Side-chain choices in a minibinder for an Actinomycetes nucleotidyltransferase

Target nucleotidyltransferase: MFTPTELVTDHAVLSVVIGPRAYGLGTYETDSDRHTVYAAPTSAWWGFDKPPAQVDGPEPGRLSWELERFLQLALANDPLVLECLWSPIVESHDTIGAELIRLRSRFISRSAYRMFLRYANAQFDRLSTPRSARDWDSAMHMLRVLLSLRHLLSTGEPLMDFAAYRSQLLLVHRGEADWGSVRAWRDQIAQKVESAYSTTRLPLRGDRTAAERFLIEVRRIRL

Starting binder, 84 residues: KKDYRRFFDYNWYFLEFLNYYSKNGGSLSLSDLYDYLKDNYGDKIDEDFFDTLKDYIDDDDKDYDSEEEIQDAFEDVLDDYFDQ

Predicted complex (target, then binder):
């Protein structure tokens, strides 16, 4: 039976920092979240105890995926997985993790449009009004995700460095911005997202063949 | 959380449908998608989702000219089902 500690220490291929430090919003100098990709030993699927596709922990704020699940999420353009691939703060990686990073642009597709929009609204409902510190933080993350989506649709990469928006995002995070002005800003970003989508050069689908070849290669290496 | 996981999984199954049909050529319809999902993922997809998809089929099933067009149609089904 695989424990979270075993997976992230013995089988990890990539481990990154997520959160304010990764986003260039550095006033959050407390614990940042971590994402890990692990590749279970290939023989484990031939035993009774199948490797888990995803685990939390062992410490709070760490989310980890087995490589197969991670690749499916990447091809579907899941924002969490894409942020993992583009994090500027890589704590560790091996040769498999390095190759995964080299492939990352091959996953990007028009699927990001719906996935990021749904994720942004899941952070903070566009019809809601913030009432708590938690709500204001969620509203800031809604804006951050929309900004990343606009950048992704135009460039093929999520935006990870938010330094250019730092003052605005931190005012929202602290609840110090006028909510009407924040909504106007959200609507402006949304209009730019729609414009970027209408002219995007992104492919309809990511490179499933390249992802599958990589997975098979890793399974051979980990035999 | 749970809804996000299922939303993601159903989108993944749709991408597998597109891969399957890109190799065969021929028409793309929500009816073809329904049959594919039922045959390959029927035990992993909520029956209520199939009911929602069937409503779209019954309302305006057609052959789509492109993967982009059927993707737009499927995304409407996903939004309808998951925004409940």
């Amino acid at each position: 039976m695989f424990t979270p500690t075993e997976l992230v220490t013995d089988h990890a291929v990539l481990s990154v920092v997520i959160g304010p430090r990764a986003y260039g919003l550095g006033t959050y100098e407390t614990d940042s979240d971590r994402h890990t990709v692990y590749a279970a030993p290939t023989s484990a699927w031939w035993g009774f105890d199948k490797p888990p596709a995803q685990v939390d922990g062992p410490e709070p704020g760490r989310l980890s995926w087995e490589l197969e699940r991670f690749l499916q999420l990447a091809l579907a353009n899941d924002p969490l997985v894409l942020e993992c691939l583009w994090s500027p703060i890589v704590e560790s990686h091996d040769t498999i993790g390095a190759e995964l990073i080299r492939l990352r642009s091959r996953f990007i597709s028009r699927s990001a449009y719906r996935m990021f929009l749904r994720y942004a609204n899941a952070q903070f409902d566009r019809l809601s009004t913030p009432r708590s510190a938690r709500d204001w933080d969620s509203a800031m993350h809604m804006l951050r995700v929309l900004l990343s989506l606009r950048h992704l649709l135009s460039t093929g990469e999520p935006l990870m460095d938010f330094a250019a928006y730092r003052s605005q995002l931190l005012l929202v995070h602290r609840g110090e911005a006028d909510w009407g002005s924040v909504r106007a800003w959200r609507d402006q970003i949304a209009q730019k997202v729609e414009s970027a989508y209408s002219t995007t050069r992104l492919p309809l689908r990511g490179d499933r063949t390249a992802a599958e070849r990589f997975l098979i290669e890793v399974r051979r290496i980990r035999l | 959380k749970k809804d996000y996981r299922r939303f993601f999984d159903y989108n993944w199954y749709f991408l597998e449908f597109l891969n399957y049909y890109s190799k065969n050529g021929g028409s793309l319809s929500l009816s073809d998608l329904y049959d594919y999902l039922k045959d390959n993922y029927g035990d992993k997809i909520d029956e209520d989702f199939f009911d929602t998809l069937k409503d779209y089929i019954d309302d305006d099933d057609k052959d789509y000219d492109s993967e982009e067009e059927i993707q737009d149609a499927f995304e409407d089904v996903l939004d309808d089902y998951f925004d409940q």

The site on the target is mostly helical. It offers nonpolar surface at Leu73, Leu75, Ala76 and Met115, an acidic side chain at Asp78, and positive charges at Arg69, Arg110, Arg114, Arg118, Arg205 and Arg208. The starting binder meets it with helix 1, which supplies most of the packing, and helix 4, which supplies acidic partners for the arginines. All structures and binding outcomes here are computational estimates, and none has been measured.

Problem 1. How does the starting binder fare with tyrosine in place of both Arg5 and Leu18?

Solution. Predicted binding is greatly reduced. Originally, Arg5 sits near the like charge of target Arg69, and Leu18 rests against target Arg205. The mutant cannot be placed reliably on the target, so its contacts offer no explanation. The starting design stays.

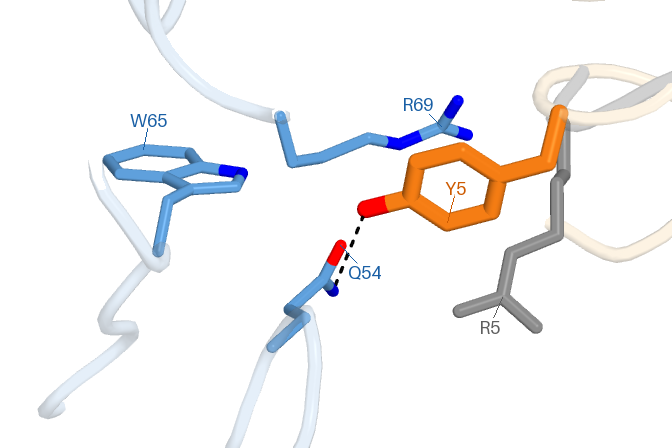
Tyrosine in place of Arg5 near target Gln54, Trp65 and Arg69, with the old side chain gray, the new one orange and target residues blue. Here and below, any dashes link polar atoms that lie close in one sampled model; the discussion ignores those that don't recur across predictions.

Problem 2. What follows from tyrosine in place of Trp12 and aspartate in place of Asn19?

Solution. Predicted binding is greatly improved. On helix 1, the smaller Tyr12 keeps tryptophan's contact with target Gln72 but gives up target Leu75. Asp19 lies against target Arg208, as asparagine does, and adds a salt bridge, a pairing of opposite charges. Elsewhere, binder Tyr4 reaches target Ala122, and binder Arg5 is no longer close to target Arg69. A better polar partner for Arg208 may help, although neither mutation is tested alone. Both are carried forward.

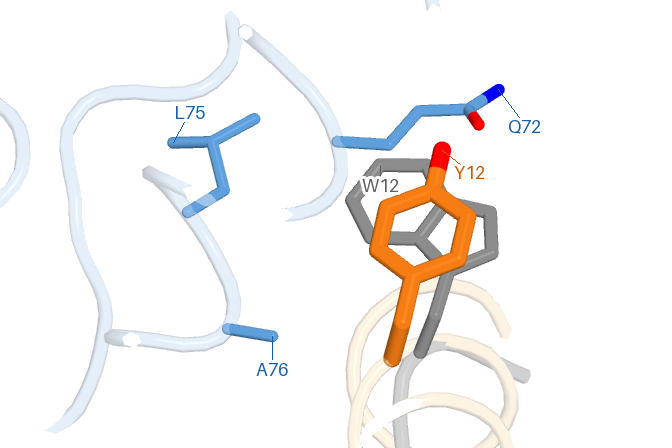
Tyrosine in place of Trp12, with target Gln72, Leu75 and Ala76.

Problem 3. The best design so far receives phenylalanine in place of Asn11 and glutamine in place of Leu15. What happens?

Solution. This pair sharply reduces predicted binding. Phe11 retains asparagine's contact with target Met115 and adds target Ser111. Gln15 trades leucine's packing against target Arg205 for hydrogen bonds to target Ser111 and the backbone of target Leu75. Binder Arg5 also returns toward target Arg69. The new hydrogen bonds may not repay the cost of taking glutamine out of water, but the two mutations' effects are entangled. The mutant is set aside.

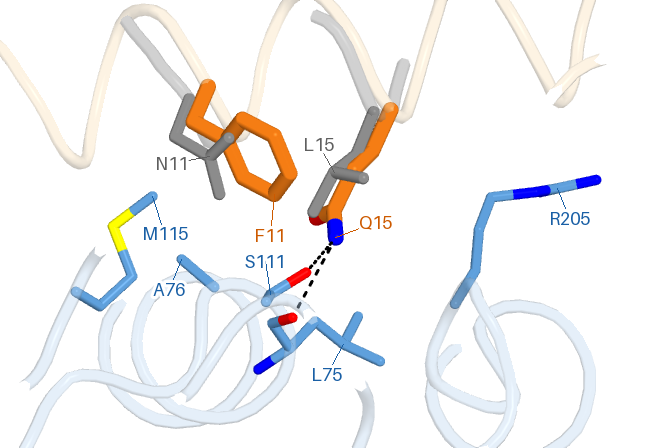
Phenylalanine in place of Asn11 and glutamine in place of Leu15, with target Leu75, Ala76, Ser111, Met115 and Arg205.

Problem 4. What does serine in place of Gln71 do?

Solution. It leaves predicted binding essentially unchanged. On helix 4, Gln71 only grazes target Ser111 and Leu204, and the shorter serine grazes Leu204 alone, so there seems little to lose. Gln71 stays.

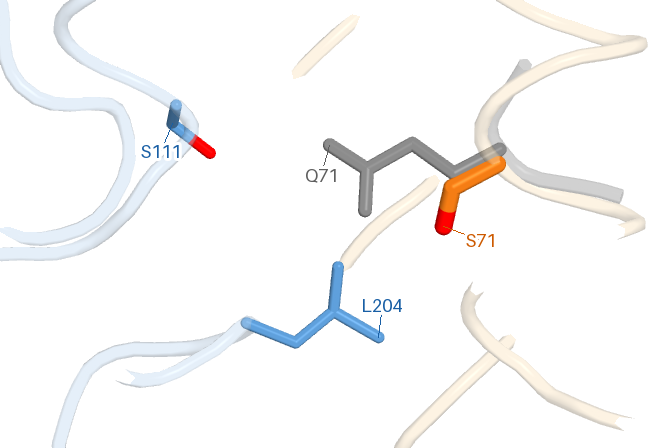
Serine in place of Gln71, with target Ser111 and Leu204.

Problem 5. What is the effect of phenylalanine in place of both Asn11 and Glu75?

Solution. Predicted binding improves by a wide margin. Where Asn11 touches target Met115, Phe11 also reaches target Ala76 and Ser111. On helix 4, Phe75 exchanges glutamate's salt bridge with target Arg114 for packing against that arginine and Met115. Binder Leu15 regains contact with target Ala76. Covering the methionine from both helices plausibly outweighs the lost charge pair. Phe11 also appears in Problem 3, so its presence alone does not decide the outcome. Both mutations join the best design so far.

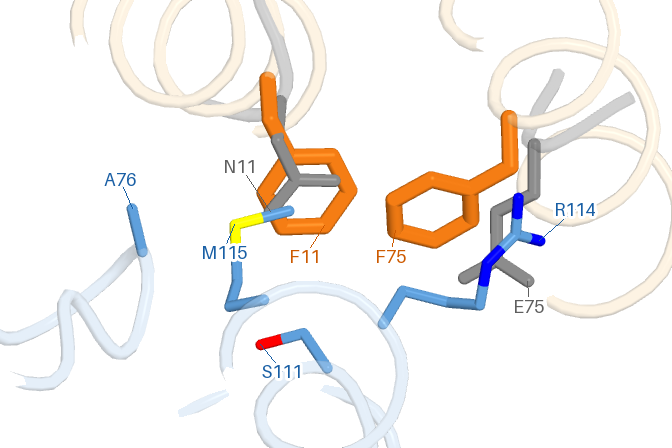
Phenylalanine in place of Asn11 and Glu75, with target Ala76, Ser111, Arg114 and Met115.

Problem 6. How does the design respond to glutamine in place of Tyr12 and phenylalanine in place of Leu15?

Solution. Predicted binding is heavily reduced, and neither mutation is kept. Beforehand, Tyr12 rests on target Gln72, and Leu15 on target Ala76 and Arg205. No trustworthy arrangement emerges for the mutant. Both replacements of Leu15 accompany large losses, suggesting that its size and nonpolar character suit this spot, though each comes with another mutation.

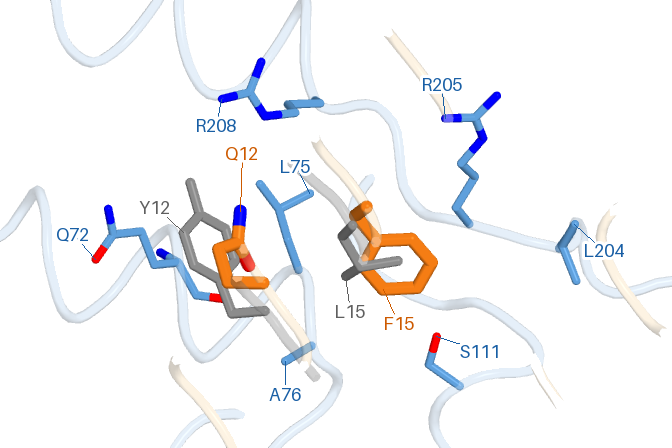
Glutamine in place of Tyr12 and phenylalanine in place of Leu15, with target residues including Gln72, Ala76 and Arg205.

Problem 7. What comes of methionine in place of Phe7?

Solution. Predicted binding is improved. Met7, on helix 1, lies against target Met115 and Arg118 just as the ring does. The differences appear elsewhere: binder Arg5 forms a salt bridge with target Asp78, binder Asp76 pairs with target Arg114, and binder Phe75 reaches target Ser111, while binder Leu15 leaves target Ala76. The flexible methionine may let the helices settle more favorably. It is carried forward.

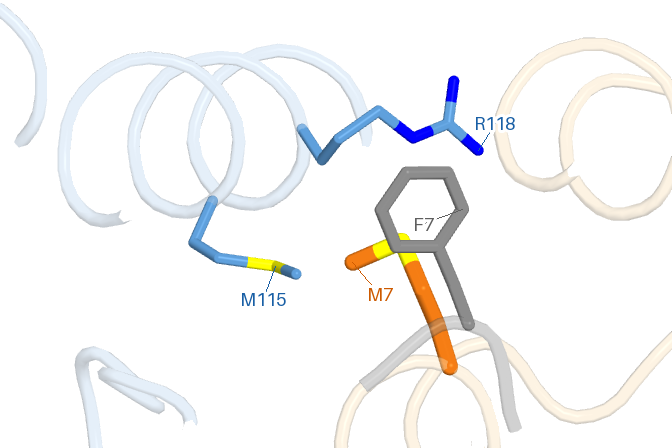
Methionine in place of Phe7, with target Met115 and Arg118.

Problem 8. What happens with histidine in place of Asp19?

Solution. Predicted binding is about the same. Histidine still lies against target Arg208, with a hydrogen bond replacing the salt bridge, and binder Lys23 is no longer near that arginine's like charge. A polar partner apparently suffices here without a negative charge. Asp19 stays.

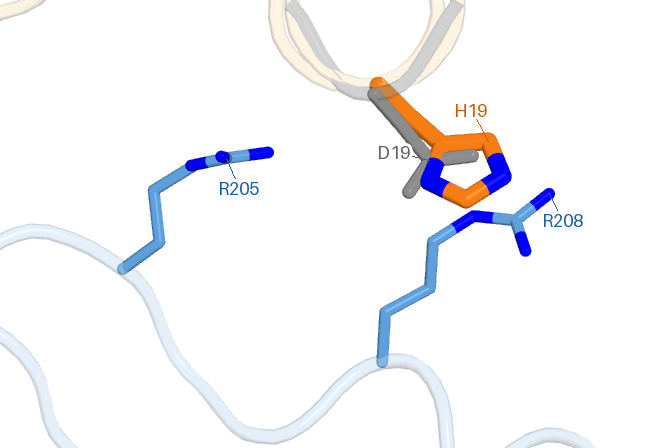
Histidine in place of Asp19, with target Arg205 and Arg208.

Problem 9. How does a mutant with lysine in place of Asp63 and leucine in place of Ile70 compare?

Solution. There is no appreciable change in predicted binding. Binder position 63 lies in a loop and position 70 in helix 4, and neither has a lasting contact with the target before or after. Neither mutation is kept.

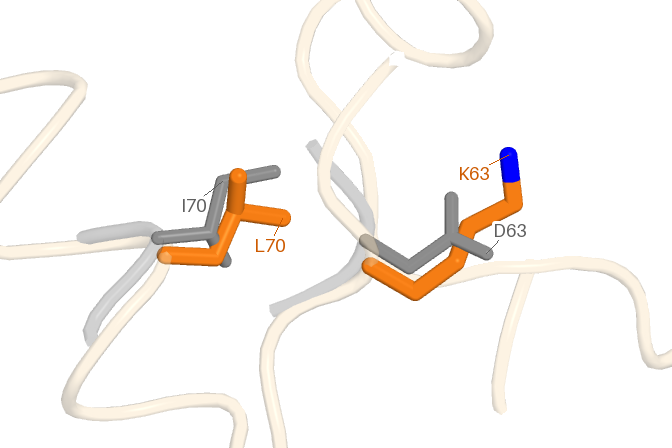
Lysine in place of Asp63 and leucine in place of Ile70, with no target residue close enough to draw.

Problem 10. What about glycine in place of Asp32?

Solution. Predicted binding holds steady. Neither residue engages the target consistently from this position in helix 2. Glycine often destabilizes helices, but no cost shows in this comparison. Asp32 remains.

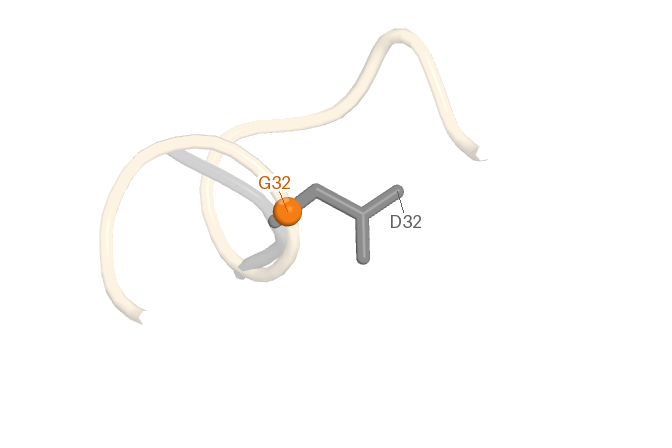
Glycine in place of Asp32, with no target residue nearby.

Problem 11. What results from isoleucine in place of Tyr4?

Solution. The mutation leaves predicted binding about level. Near the start of helix 1, Tyr4 lies against target Arg118, Tyr119 and Ala122. Isoleucine loses only Tyr119, suggesting that the contact between aromatic side chains is dispensable. Tyr4 is retained.

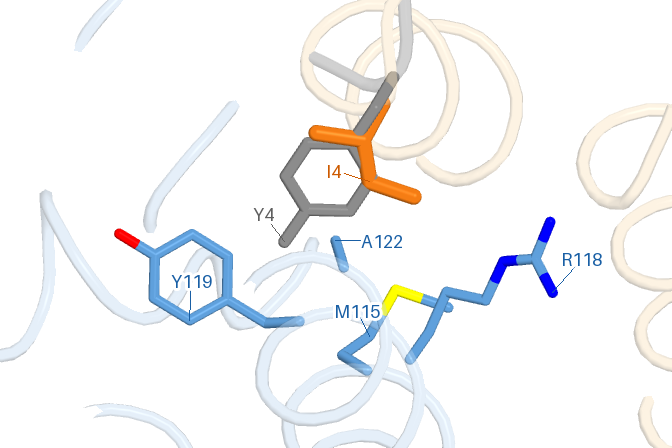
Isoleucine in place of Tyr4, with target Met115, Arg118, Tyr119 and Ala122.

Problem 12. What if histidine in place of Asp19 comes with glutamate in place of Ser22?

Solution. Predicted binding is effectively unchanged. His19 again swaps the salt bridge to target Arg208 for a hydrogen bond, with binder Lys23 no longer close by. Glu22 forms a salt bridge with target Arg205, which serine hardly reaches, while binder Met7 loses contact with target Met115. These shifts may cancel, or each may be small. The pair is not adopted.

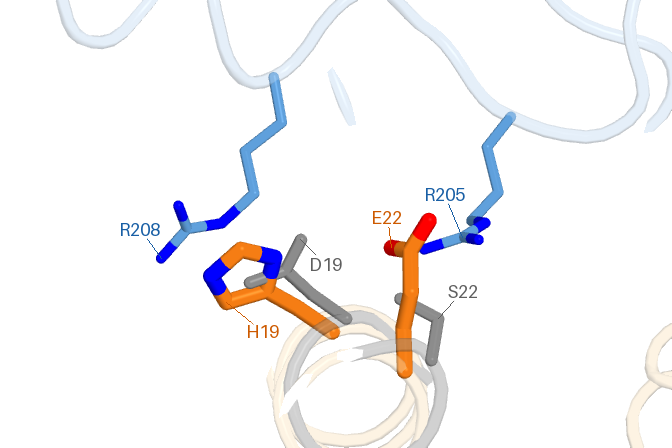
Histidine in place of Asp19 and glutamate in place of Ser22, with target Arg205 and Arg208.

Problem 13. How does the design fare with leucine in place of Phe8 and alanine in place of Asp76?

Solution. Predicted binding is reduced. Phe8 covers target Asp78, Pro79 and Met115, whereas Leu8 meets target Leu73 and Asp78. Binder Ala76 cannot keep aspartate's salt bridge to target Arg114. Among other shifts, target Asp78 loses its salt bridge with binder Arg5 and gains a hydrogen bond from binder Tyr4. Either less cover for Met115 or the lost charge pairs could be responsible. Both mutations are dropped.

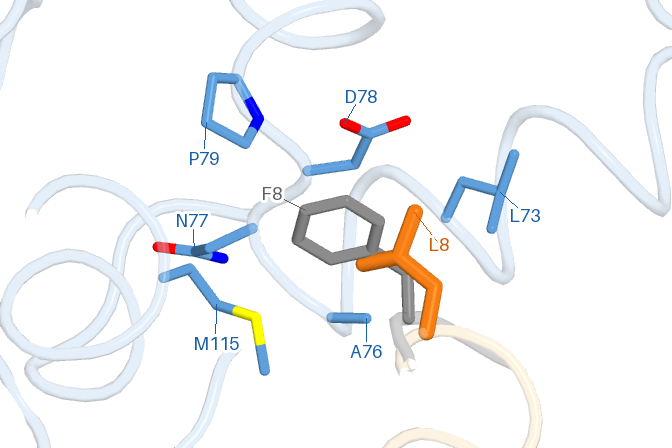
Leucine in place of Phe8, with target Leu73, Ala76, Asn77, Asp78, Pro79 and Met115.

Problem 14. What does glutamate in place of Ser22 do by itself?

Solution. Predicted binding stays much as it is. A glancing contact with target Arg205 again becomes a salt bridge. That arginine already pairs with binder Glu67, which may be why another acid adds little. Ser22 stays.

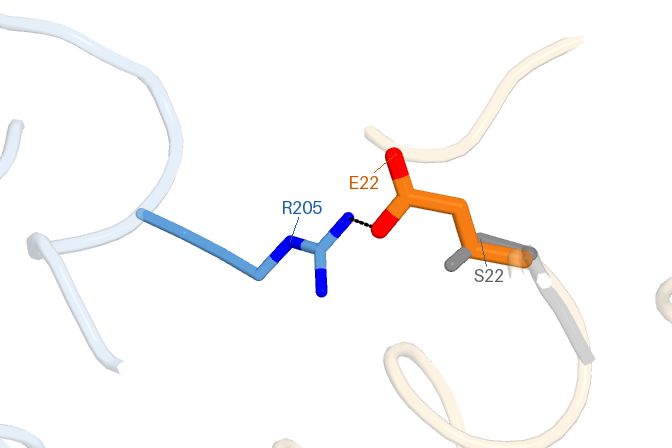
Glutamate in place of Ser22, with target Arg205.

Problem 15. What follows from isoleucine in place of Arg5 and threonine in place of Glu68?

Solution. Together they reduce predicted binding. Arg5 pairs with target Asp78 and leans on target Leu80, while the shorter, uncharged isoleucine holds neither. On helix 4, Glu68 packs against target Leu204, which threonine merely brushes. Either loss could matter, and neither mutation is kept.

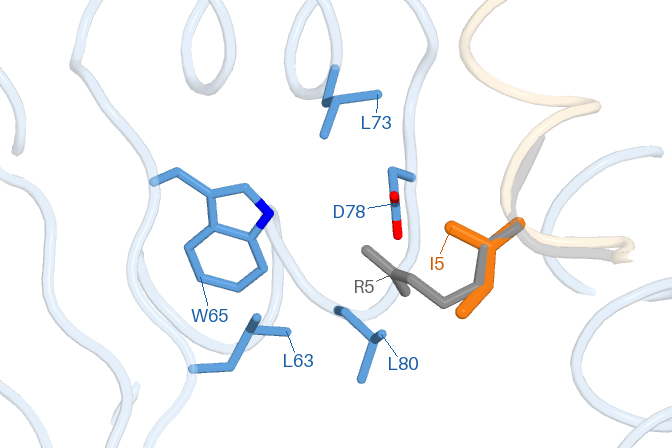
Isoleucine in place of Arg5, with target Leu63, Trp65, Leu73, Asp78 and Leu80.

Problem 16. What is the effect of arginine in place of Glu67 and aspartate in place of Phe82?

Solution. The result is a large reduction in predicted binding. In the best design so far, Glu67 forms a salt bridge with target Arg205, and Phe82 makes a backbone hydrogen bond with target Arg118. The mutant's placement is too uncertain to read contacts from. Repulsion between Arg67 and target Arg205 is plausible, as is disturbance of helix 4 by Asp82. The mutant is discarded.

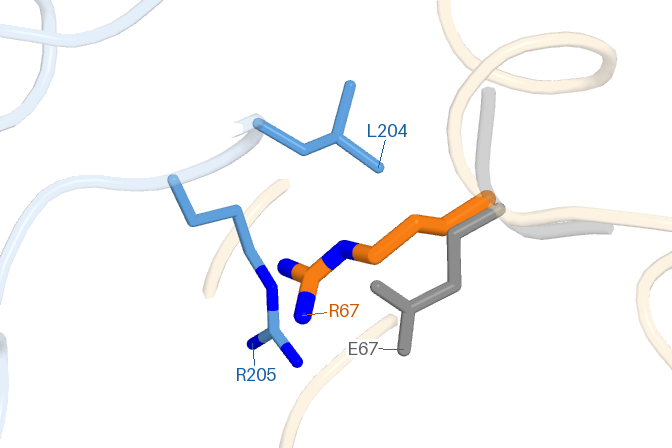
Arginine in place of Glu67, overlaid on the earlier design's pose, with target Leu204 and Arg205.

Problem 17. How does histidine in place of Tyr4 compare?

Solution. Predicted binding is roughly unchanged. Tyrosine's packing against target Arg118, Tyr119 and Ala122 dwindles to a faint touch on Arg118. Together with the isoleucine mutant, this suggests that position 4 contributes less than its contacts imply. Tyr4 remains.

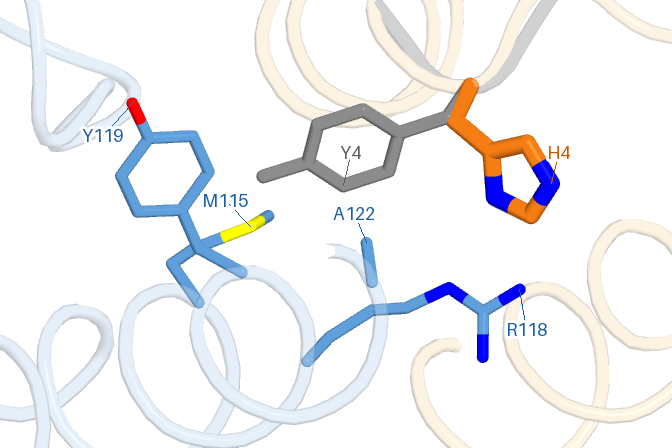
Histidine in place of Tyr4, with target Met115, Arg118, Tyr119 and Ala122.

Problem 18. What happens with threonine in place of Tyr12 and glutamine in place of Glu67?

Solution. Predicted binding is greatly reduced. Thr12 keeps tyrosine's contact with target Gln72, but neutral Gln67 loses the salt bridge to target Arg205 and only skims it and target Leu204. Binder Phe75 also leaves target Ser111. A need for the acid at 67 would fit Problem 16, and a need for the ring at 12 would fit Problem 6, so the cause remains open. Neither mutation is adopted.

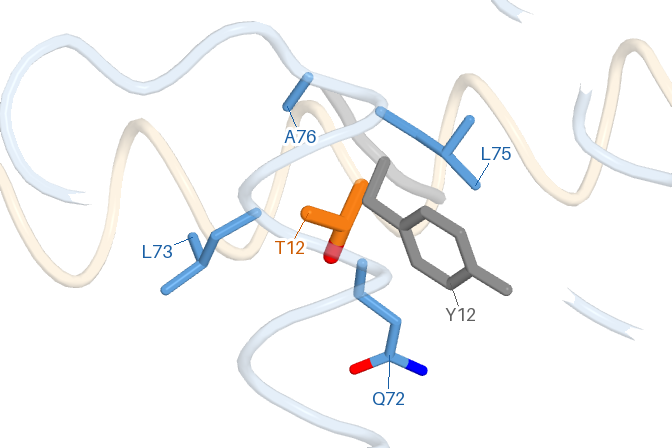
Threonine in place of Tyr12, with target Gln72, Leu73, Leu75 and Ala76.

The best design overall is the mutant from Problem 7, which differs from the start by Met7, Phe11, Tyr12, Asp19 and Phe75. Its predicted binding is greatly improved over the start, and its interface is modelled with confidence.

Final binder: KKDYRRMFDYFYYFLEFLDYYSKNGGSLSLSDLYDYLKDNYGDKIDEDFFDTLKDYIDDDDKDYDSEEEIQDAFFDVLDDYFDQ

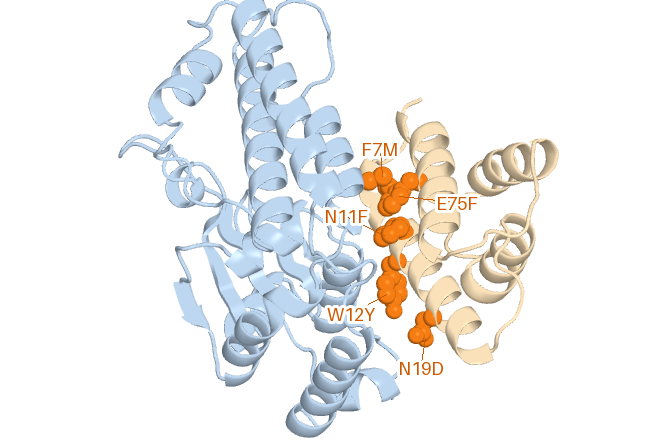
The whole final complex, with the target pale blue, the binder pale orange and side chains that differ from the start as orange spheres.

The predictions favor a binder that covers target Met115 with nonpolar side chains from helices 1 and 4: flexible methionine at 7 and phenylalanines at 8, 11 and 75. Beside these, they favor tyrosine at 12 against target Gln72 and leucine at 15 against target Leu75 and Arg205. Only the benefit of Met7 is isolated by a single mutation, and the rest are inferred from pairs.

Around this patch, the predictions favor complementary charges: binder Arg5 for target Asp78, binder Glu67 for target Arg205, and binder Asp76 for target Arg114. Aspartate and histidine serve about equally at 19, facing target Arg208. Binder Asp9, Glu16, Asp79 and Asp83 also pair with target arginines, though their importance is untested.

The changes to avoid are those that accompany reduced predicted binding: replacing binder Arg5 or Leu15, removing the ring at 8 or 12, and neutralizing or reversing the charge at 67. The substitutions tried at binder positions 4, 22, 32, 63, 70 and 71 make little predicted difference, even when one adds a salt bridge.